The target is shikimate kinase.

Target sequence: MKLVIIFGPQASGKMTIGHALEKSTELKLFHNHMTIELLAPYFGFSSEMWRLATKFRQEIFEAAADSGLYGMIFTYVWAFDLQNDWDYIDSVCTIIEERGGEVYFVELETALEERLERNKTPHRLQHKPSKRDTARSEQNLLTTMEQHRLNSHEGEITRERYIRIDNTHLSADEAAQRIKEEFQL

Starting binder sequence: GKMTAKDKKKVARMKELFQELLDAAGEEDIDPGVLVMAKQKDPEELYKMVKDMNSDEAVYVFDQVSEALENAGLPHKVKEFGKVLFELRE

Modelled complex:
Amino acid sequence: MKLVIIFGPQASGKMTIGHALEKSTELKLFHNHMTIELLAPYFGFSSEMWRLATKFRQEIFEAAADSGLYGMIFTYVWAFDLQNDWDYIDSVCTIIEERGGEVYFVELETALEERLERNKTPHRLQHKPSKRDTARSEQNLLTTMEQHRLNSHEGEITRERYIRIDNTHLSADEAAQRIKEEFQL
Amino acid sequence: GKMTAKDKKKVARMKELFQELLDAAGEEDIDPGVLVMAKQKDPEELYKMVKDMNSDEAVYVFDQVSEALENAGLPHKVKEFGKVLFELRE
Repeated sequence: MKLVIIFGPQASGKMTIGHALEKSTELKLFHNHMTIELLAPYFGFSSEMWRLATKFRQEIFEAAADSGLYGMIFTYVWAFDLQNDWDYIDSVCTIIEERGGEVYFVELETALEERLERNKTPHRLQHKPSKRDTARSEQNLLTTMEQHRLNSHEGEITRERYIRIDNTHLSADEAAQRIKEEFQL
Repeated sequence: GKMTAKDKKKVARMKELFQELLDAAGEEDIDPGVLVMAKQKDPEELYKMVKDMNSDEAVYVFDQVSEALENAGLPHKVKEFGKVLFELRE
């Protein structure tokens, strides 16, 4: 099984590129919100909910890796200054690789000005956010990047199956095509 | 890890922000996920809830709490909540 992990800061295009890659390959998109949306109505954002969400994702990755599934796409906001995120991604890689699968790392790098502009354009989700929703979303993006480093330093990721894509001037389809060609997906 | 003195201060501040939310909004108007965190009275458990998140989950929670604060008429508290949340995870 092939696991493609697309990571980058908010509004870097992880979801839109994930959808484009899903449409042009046999990969299936599996994003983190699916387990949260399943569990949060019953448990809220409790420690039990985080435990179950982590366990369900683990079991889904195990089952996928043992199946005939071609592969999956997973999206992640990775804080490279936090060991917890490194440990989590390593645990996912171990699950897949111990079962004979392959993990592909796609880092998105997007200029801040373009991320702020993309944050204002909701058409990819078929919803029109209010002006108030846009201001809140922009504030959240800026607050998060102020607190954590959301792109790796050169050479910090040492895996061979790794690409860093500056997608500032690329469409989601163009970025997805580069990923597909790079990794022969 | 054990809570440091700085961690205890930040957890206390997070509890204050959640109390402002609870005072400003009816519970039926607050996202159920946020409500569970907001009503947690044990500072050690609230700290654990935050530390158990990875960064992708923390960004998700920040978006949900931000919406709740804005809907409660507290948009000016959003940045401070985010800062406290992410600093606790360091």

All structures and outcomes here are computed rather than measured, with each effect coming from a comparison of predicted interfaces.

The first variant replaces K with E at binder position 83 and E with D at position 90. The predicted binding verdict against the starting design, our first reference, is steady. Both original residues only graze the target. The new ones sit near like charges, E83 by the target's E146 and D90 by its D81, at no evident cost. The reference stays.

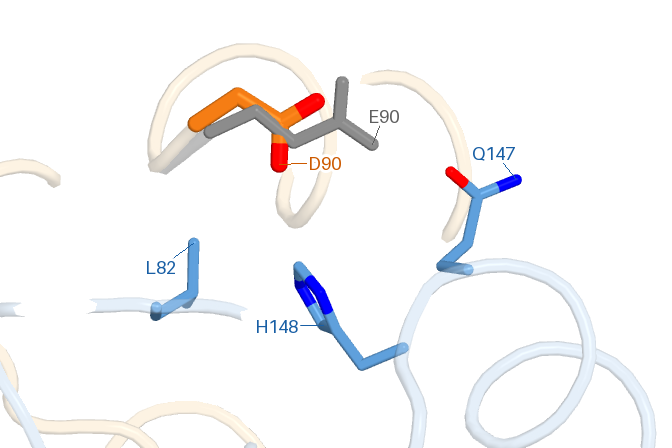
E to D at position 90 near the target's L82, Q147 and H148, with the old side chain gray, the new one orange and target residues blue. Each close-up shows one of several predicted models, with close polar atoms joined by dashes; the text counts only contacts that most of the models share.

Provided Q to I at position 64 and G to T at position 82 are present, the binder's predicted grip stays about the same. I64 lies against the target's F45, as the glutamine did. T82 gains packing on the target's T143, but the binder's F62 loses it, so the changes may cancel. Neither replacement is kept.

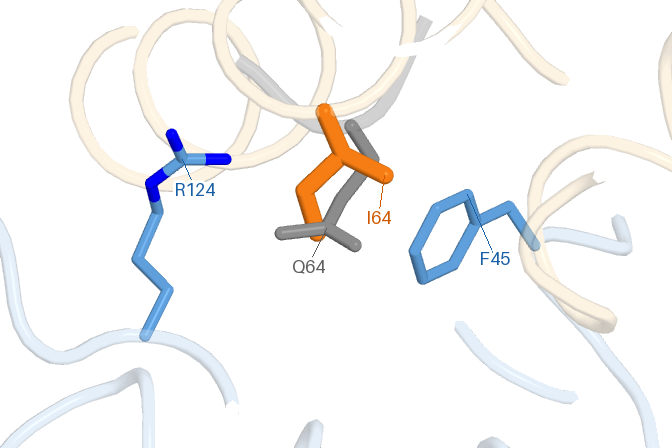
Q to I at position 64, with the target's F45 and R124.

When E to W at position 70 is introduced into the reference, predicted binding improves. The glutamate, in the binder's fourth helix, formed a salt bridge with the target's R136 but also sat near its negatively charged D133. Tryptophan rests against the target's R132, A135 and R136 and hydrogen bonds to Q139, while the binder's S66, N71 and P75 gain hydrogen bonds to the same target helix. A broad ring that can lie along arginine side chains apparently suits this patch better than an acid. This variant becomes the reference.

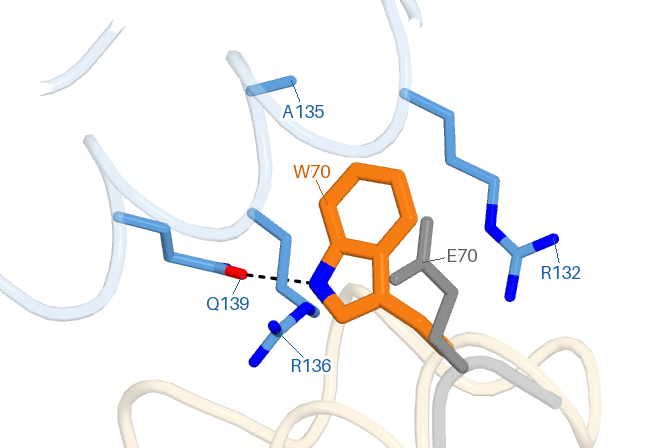
E to W at position 70, with the target's R132, A135, R136 and Q139.

Relative to the reference, E to K at position 87 seems to leave predicted complex formation unaffected. Either residue just brushes the target's Q147, probably too lightly for charge to matter. The reference is unchanged.

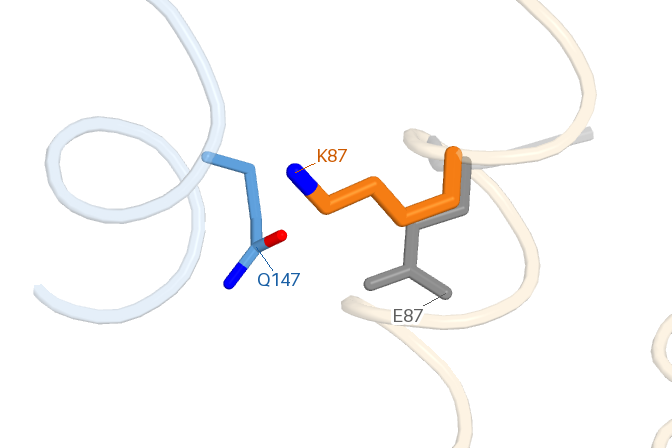
E to K at position 87, with the target's Q147.

As far as predicted binding goes, V to I at position 61 with P to G at position 75 is neutral. Isoleucine touches the target's F45 and W50 just as valine did. Glycine gives up proline's backbone hydrogen bond to the target's Q139, which looks dispensable in this combination. Neither carries forward.

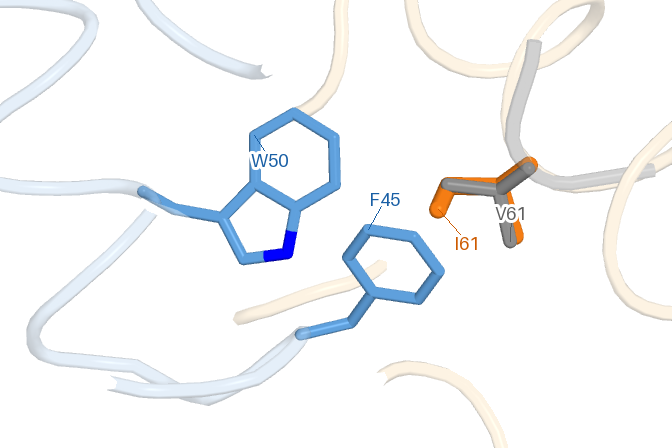
V to I at position 61, with the target's F45 and W50.

The predicted verdict for E to S at position 45 with D to Y at position 63 is worsened binding. Serine loses the glutamate's hydrogen bond to the target's S47. D63 had a salt bridge with the target's R136 and hydrogen bonds to R136 and N140, which tyrosine trades for packing against Q10 and N140. The lost polar contacts are a plausible cause, though the two replacements cannot be separated. Both are dropped.

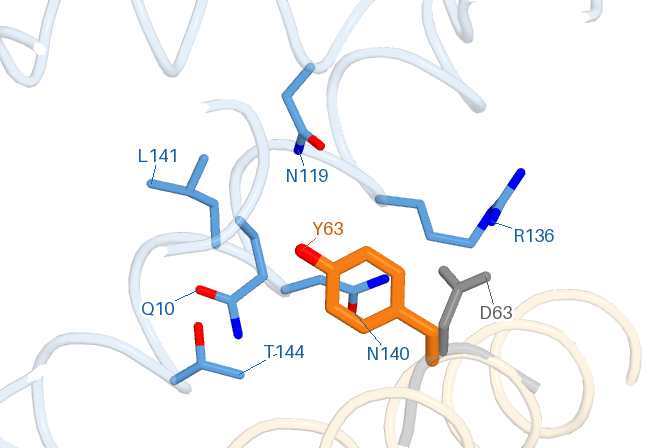
D to Y at position 63, with target residues including Q10, R136 and N140.

With M to A at position 49 and E to K at position 67 in place, the binder's hold is expected to tighten. Alanine, in the third helix, keeps methionine's packing on the target's S46 and its backbone hydrogen bond to W50. Lysine lies along the target's R136 as the glutamate did, despite the like charge. The binder's V34 and V59 gain packing on the target's F45 and V77 respectively, while several hydrogen bonds disappear. The contacts do not clearly explain the gain, but this is the new reference.

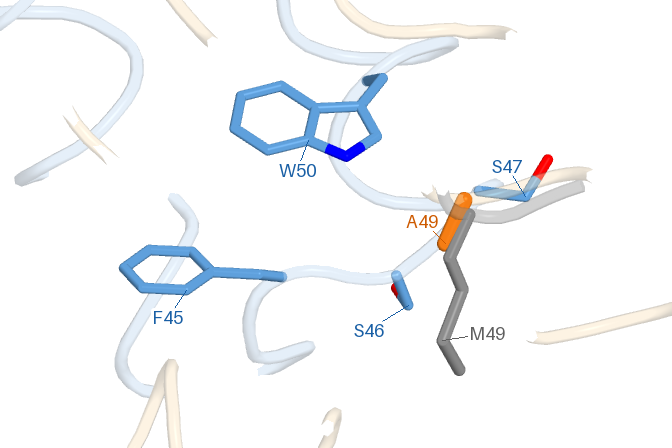
M to A at position 49, with the target's F45, S46, S47 and W50.

Introducing E to R at position 90 leaves predicted binding essentially unchanged. The binder's last residue leans on the target's L82 either way, suggesting that this contact is indifferent to charge. E90 stays.

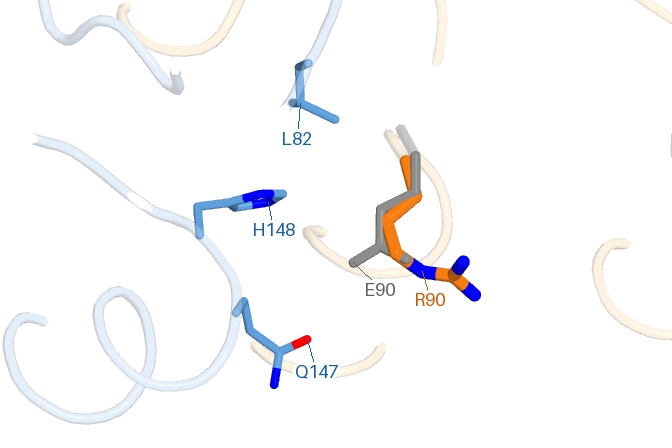
E to R at position 90, with the target's L82, Q147 and H148.

Compared with the reference, K to Y at position 48 with D to R at position 63 appears to strongly disfavor the modelled complex. K48 rested on the target's S47, and D63 paired with its R136. The variant cannot be placed reliably on the target, so its new contacts are unknown. A long, positive side chain facing R136 could be repelled or crowded, but the tyrosine may also contribute. The pair is discarded.

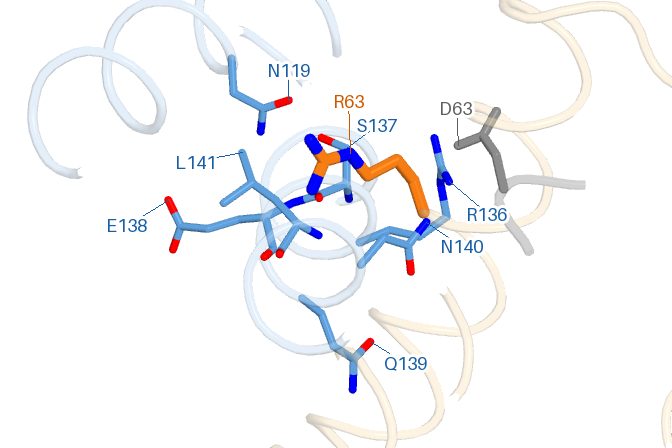
D to R at position 63, laid onto the earlier design's pose, with target residues including R136, Q139 and N140.

For predicted binding, E to G at position 57 with R to Y at position 89 is detrimental. The binder's E57 packed against the target's W50 and formed a salt bridge with the target's R57. Glycine loses both and also tends to destabilize helices. Y89 gains packing on the target's L82 and a hydrogen bond to D85, so I suspect the glycine, although it is not tested alone. The reference stands.

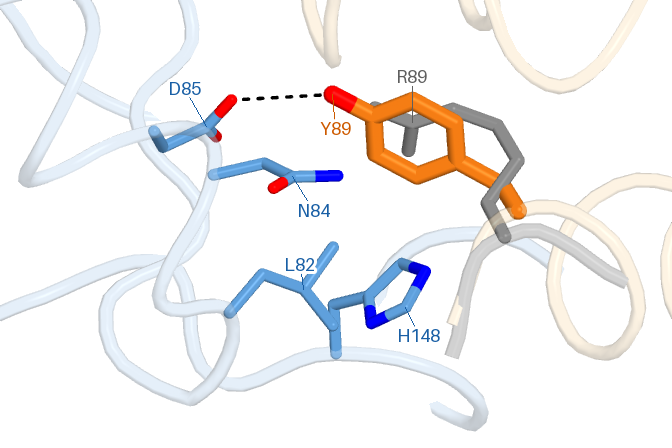
R to Y at position 89, with the target's L82, N84, D85 and H148.

For A to L at position 49 with N to T at position 54, the computed binding verdict is worsened. Leucine adds packing on the target's W50, and threonine, in the loop before the fourth helix, reaches the target's Y88 as well as Y76. Meanwhile the binder's K48 and D52 lose contacts with the target's S47, and V34 leaves F45. The new side chains may displace their neighbors, but either could be responsible. Neither is kept.

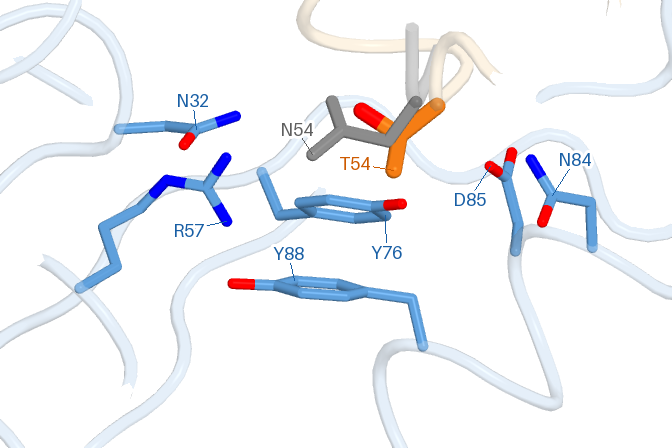
N to T at position 54, with target residues including Y76 and Y88.

Provided G to S at position 33 and K to E at position 67 are present, the predicted hold stays level. Serine keeps the backbone hydrogen bond to the target's F45 and adds a hydrogen bond to the backbone of A40. The restored glutamate still lies along the target's R136. This hints that alanine mattered more than lysine in the earlier 49 and 67 pair, though the serine clouds that comparison. The reference keeps G33 and K67.

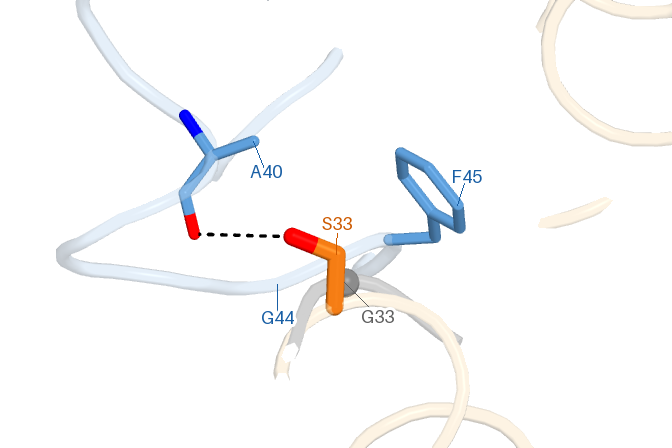
G to S at position 33, with the target's A40, G44 and F45.

When V to T at position 36 is introduced, computed binding is essentially unchanged. Valine, in the second helix, touches the target's F43 and G44, whereas the similarly shaped threonine touches only G44. The F43 contact seems to contribute little. V36 stays.

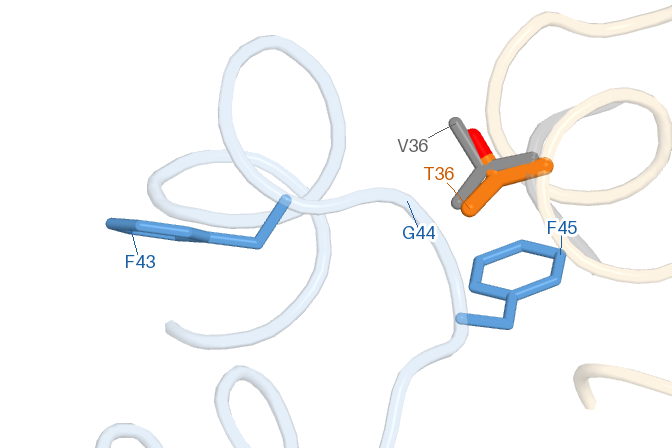
V to T at position 36, with the target's F43, G44 and F45.

Relative to the reference, Y to K at position 60 with Q to R at position 64 is predicted to disfavor complex formation. The tyrosine spanned the target's H33, I36 and F45, while lysine reaches only I36, and the binder's D56 loses its hold on the target's N32. R64 still packs against F45, as glutamine and isoleucine did. That makes the missing aromatic ring the likelier cause. Both replacements are dropped.

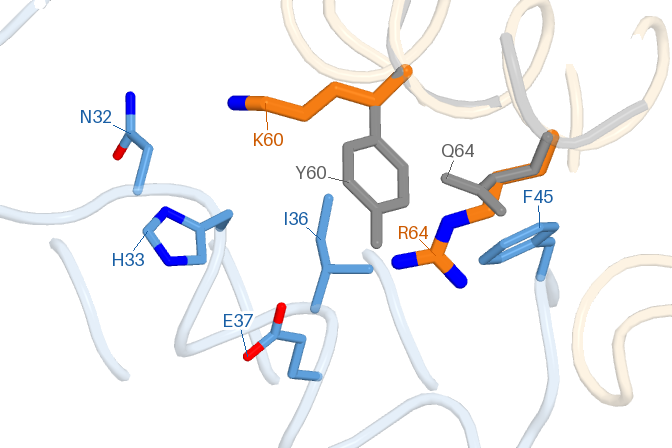
Y to K at position 60 and Q to R at position 64, with target residues including H33, I36 and F45.

As far as modelled binding goes, D to N at position 63 is neutral. Asparagine loses the salt bridge to the target's R136 but hydrogen bonds to its Q10 and N140. So the negative charge is not essential. Taken with the tyrosine and arginine variants, this suggests that a compact polar side chain is what fits here. The reference keeps D63.

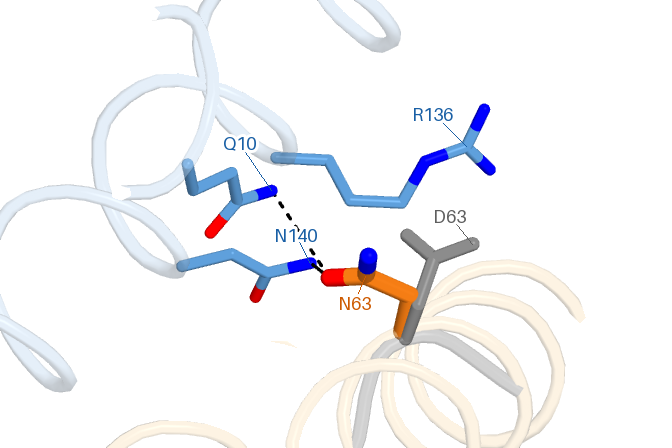
D to N at position 63, with the target's Q10, R136 and N140.

The predicted binding verdict for D to L at position 52 with E to D at position 57 is improved. Leucine exchanges a hydrogen bond to the target's S47 for packing against both S47 and W50, and the binder's E45 regains its own hydrogen bond to S47. The shorter D57 keeps the W50 contact and the salt bridge with the target's R57. A more hydrophobic neighbor for W50 may help, but neither replacement is isolated. This variant becomes the reference.

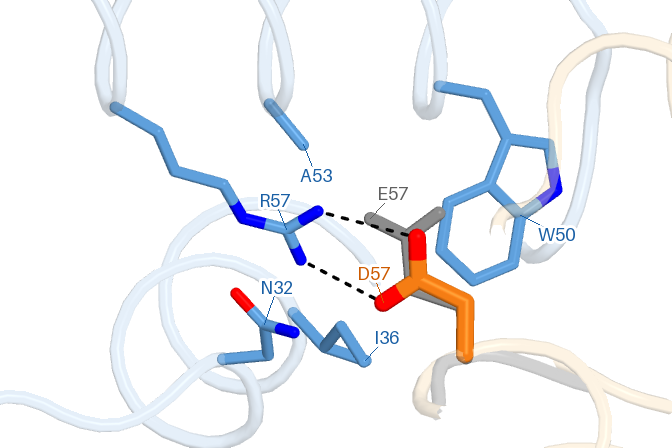
E to D at position 57, with target residues including W50 and R57.

That reference is the best design overall, predicted to bind far better than the start. It carries M to A at position 49, D to L at 52, E to D at 57, E to K at 67 and E to W at 70.

Final binder sequence: GKMTAKDKKKVARMKELFQELLDAAGEEDIDPGVLVMAKQKDPEELYKAVKLMNSDDAVYVFDQVSKALWNAGLPHKVKEFGKVLFELRE

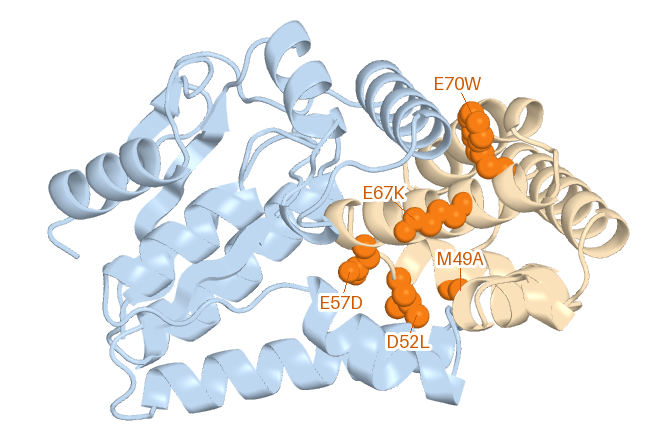
The final complex, with the target pale blue, the binder pale orange and the side chains that differ from the start as orange spheres.

The predictions favor a binder whose fourth helix bridges two target patches. Around the target's F45 and W50, they favor nonpolar cover from the binder's L52, Y60 and V61, with small A49 alongside and an acid at binder position 57 facing the target's R57. The binder's S55 and D56 add hydrogen bonds to the target's D85 and N32 respectively, though neither is varied here. Along the target helix from R132 to N140, the predictions favor tryptophan at binder position 70, the only gain traced to a single replacement, and a compact D or N at 63.

The choices to avoid all come from paired replacements, so they are less certain: Y or R at binder position 63, glycine at 57, lysine in place of the ring at 60, and L49 combined with T54. Charge reversals at binder positions 83, 87 and 90 make little predicted difference.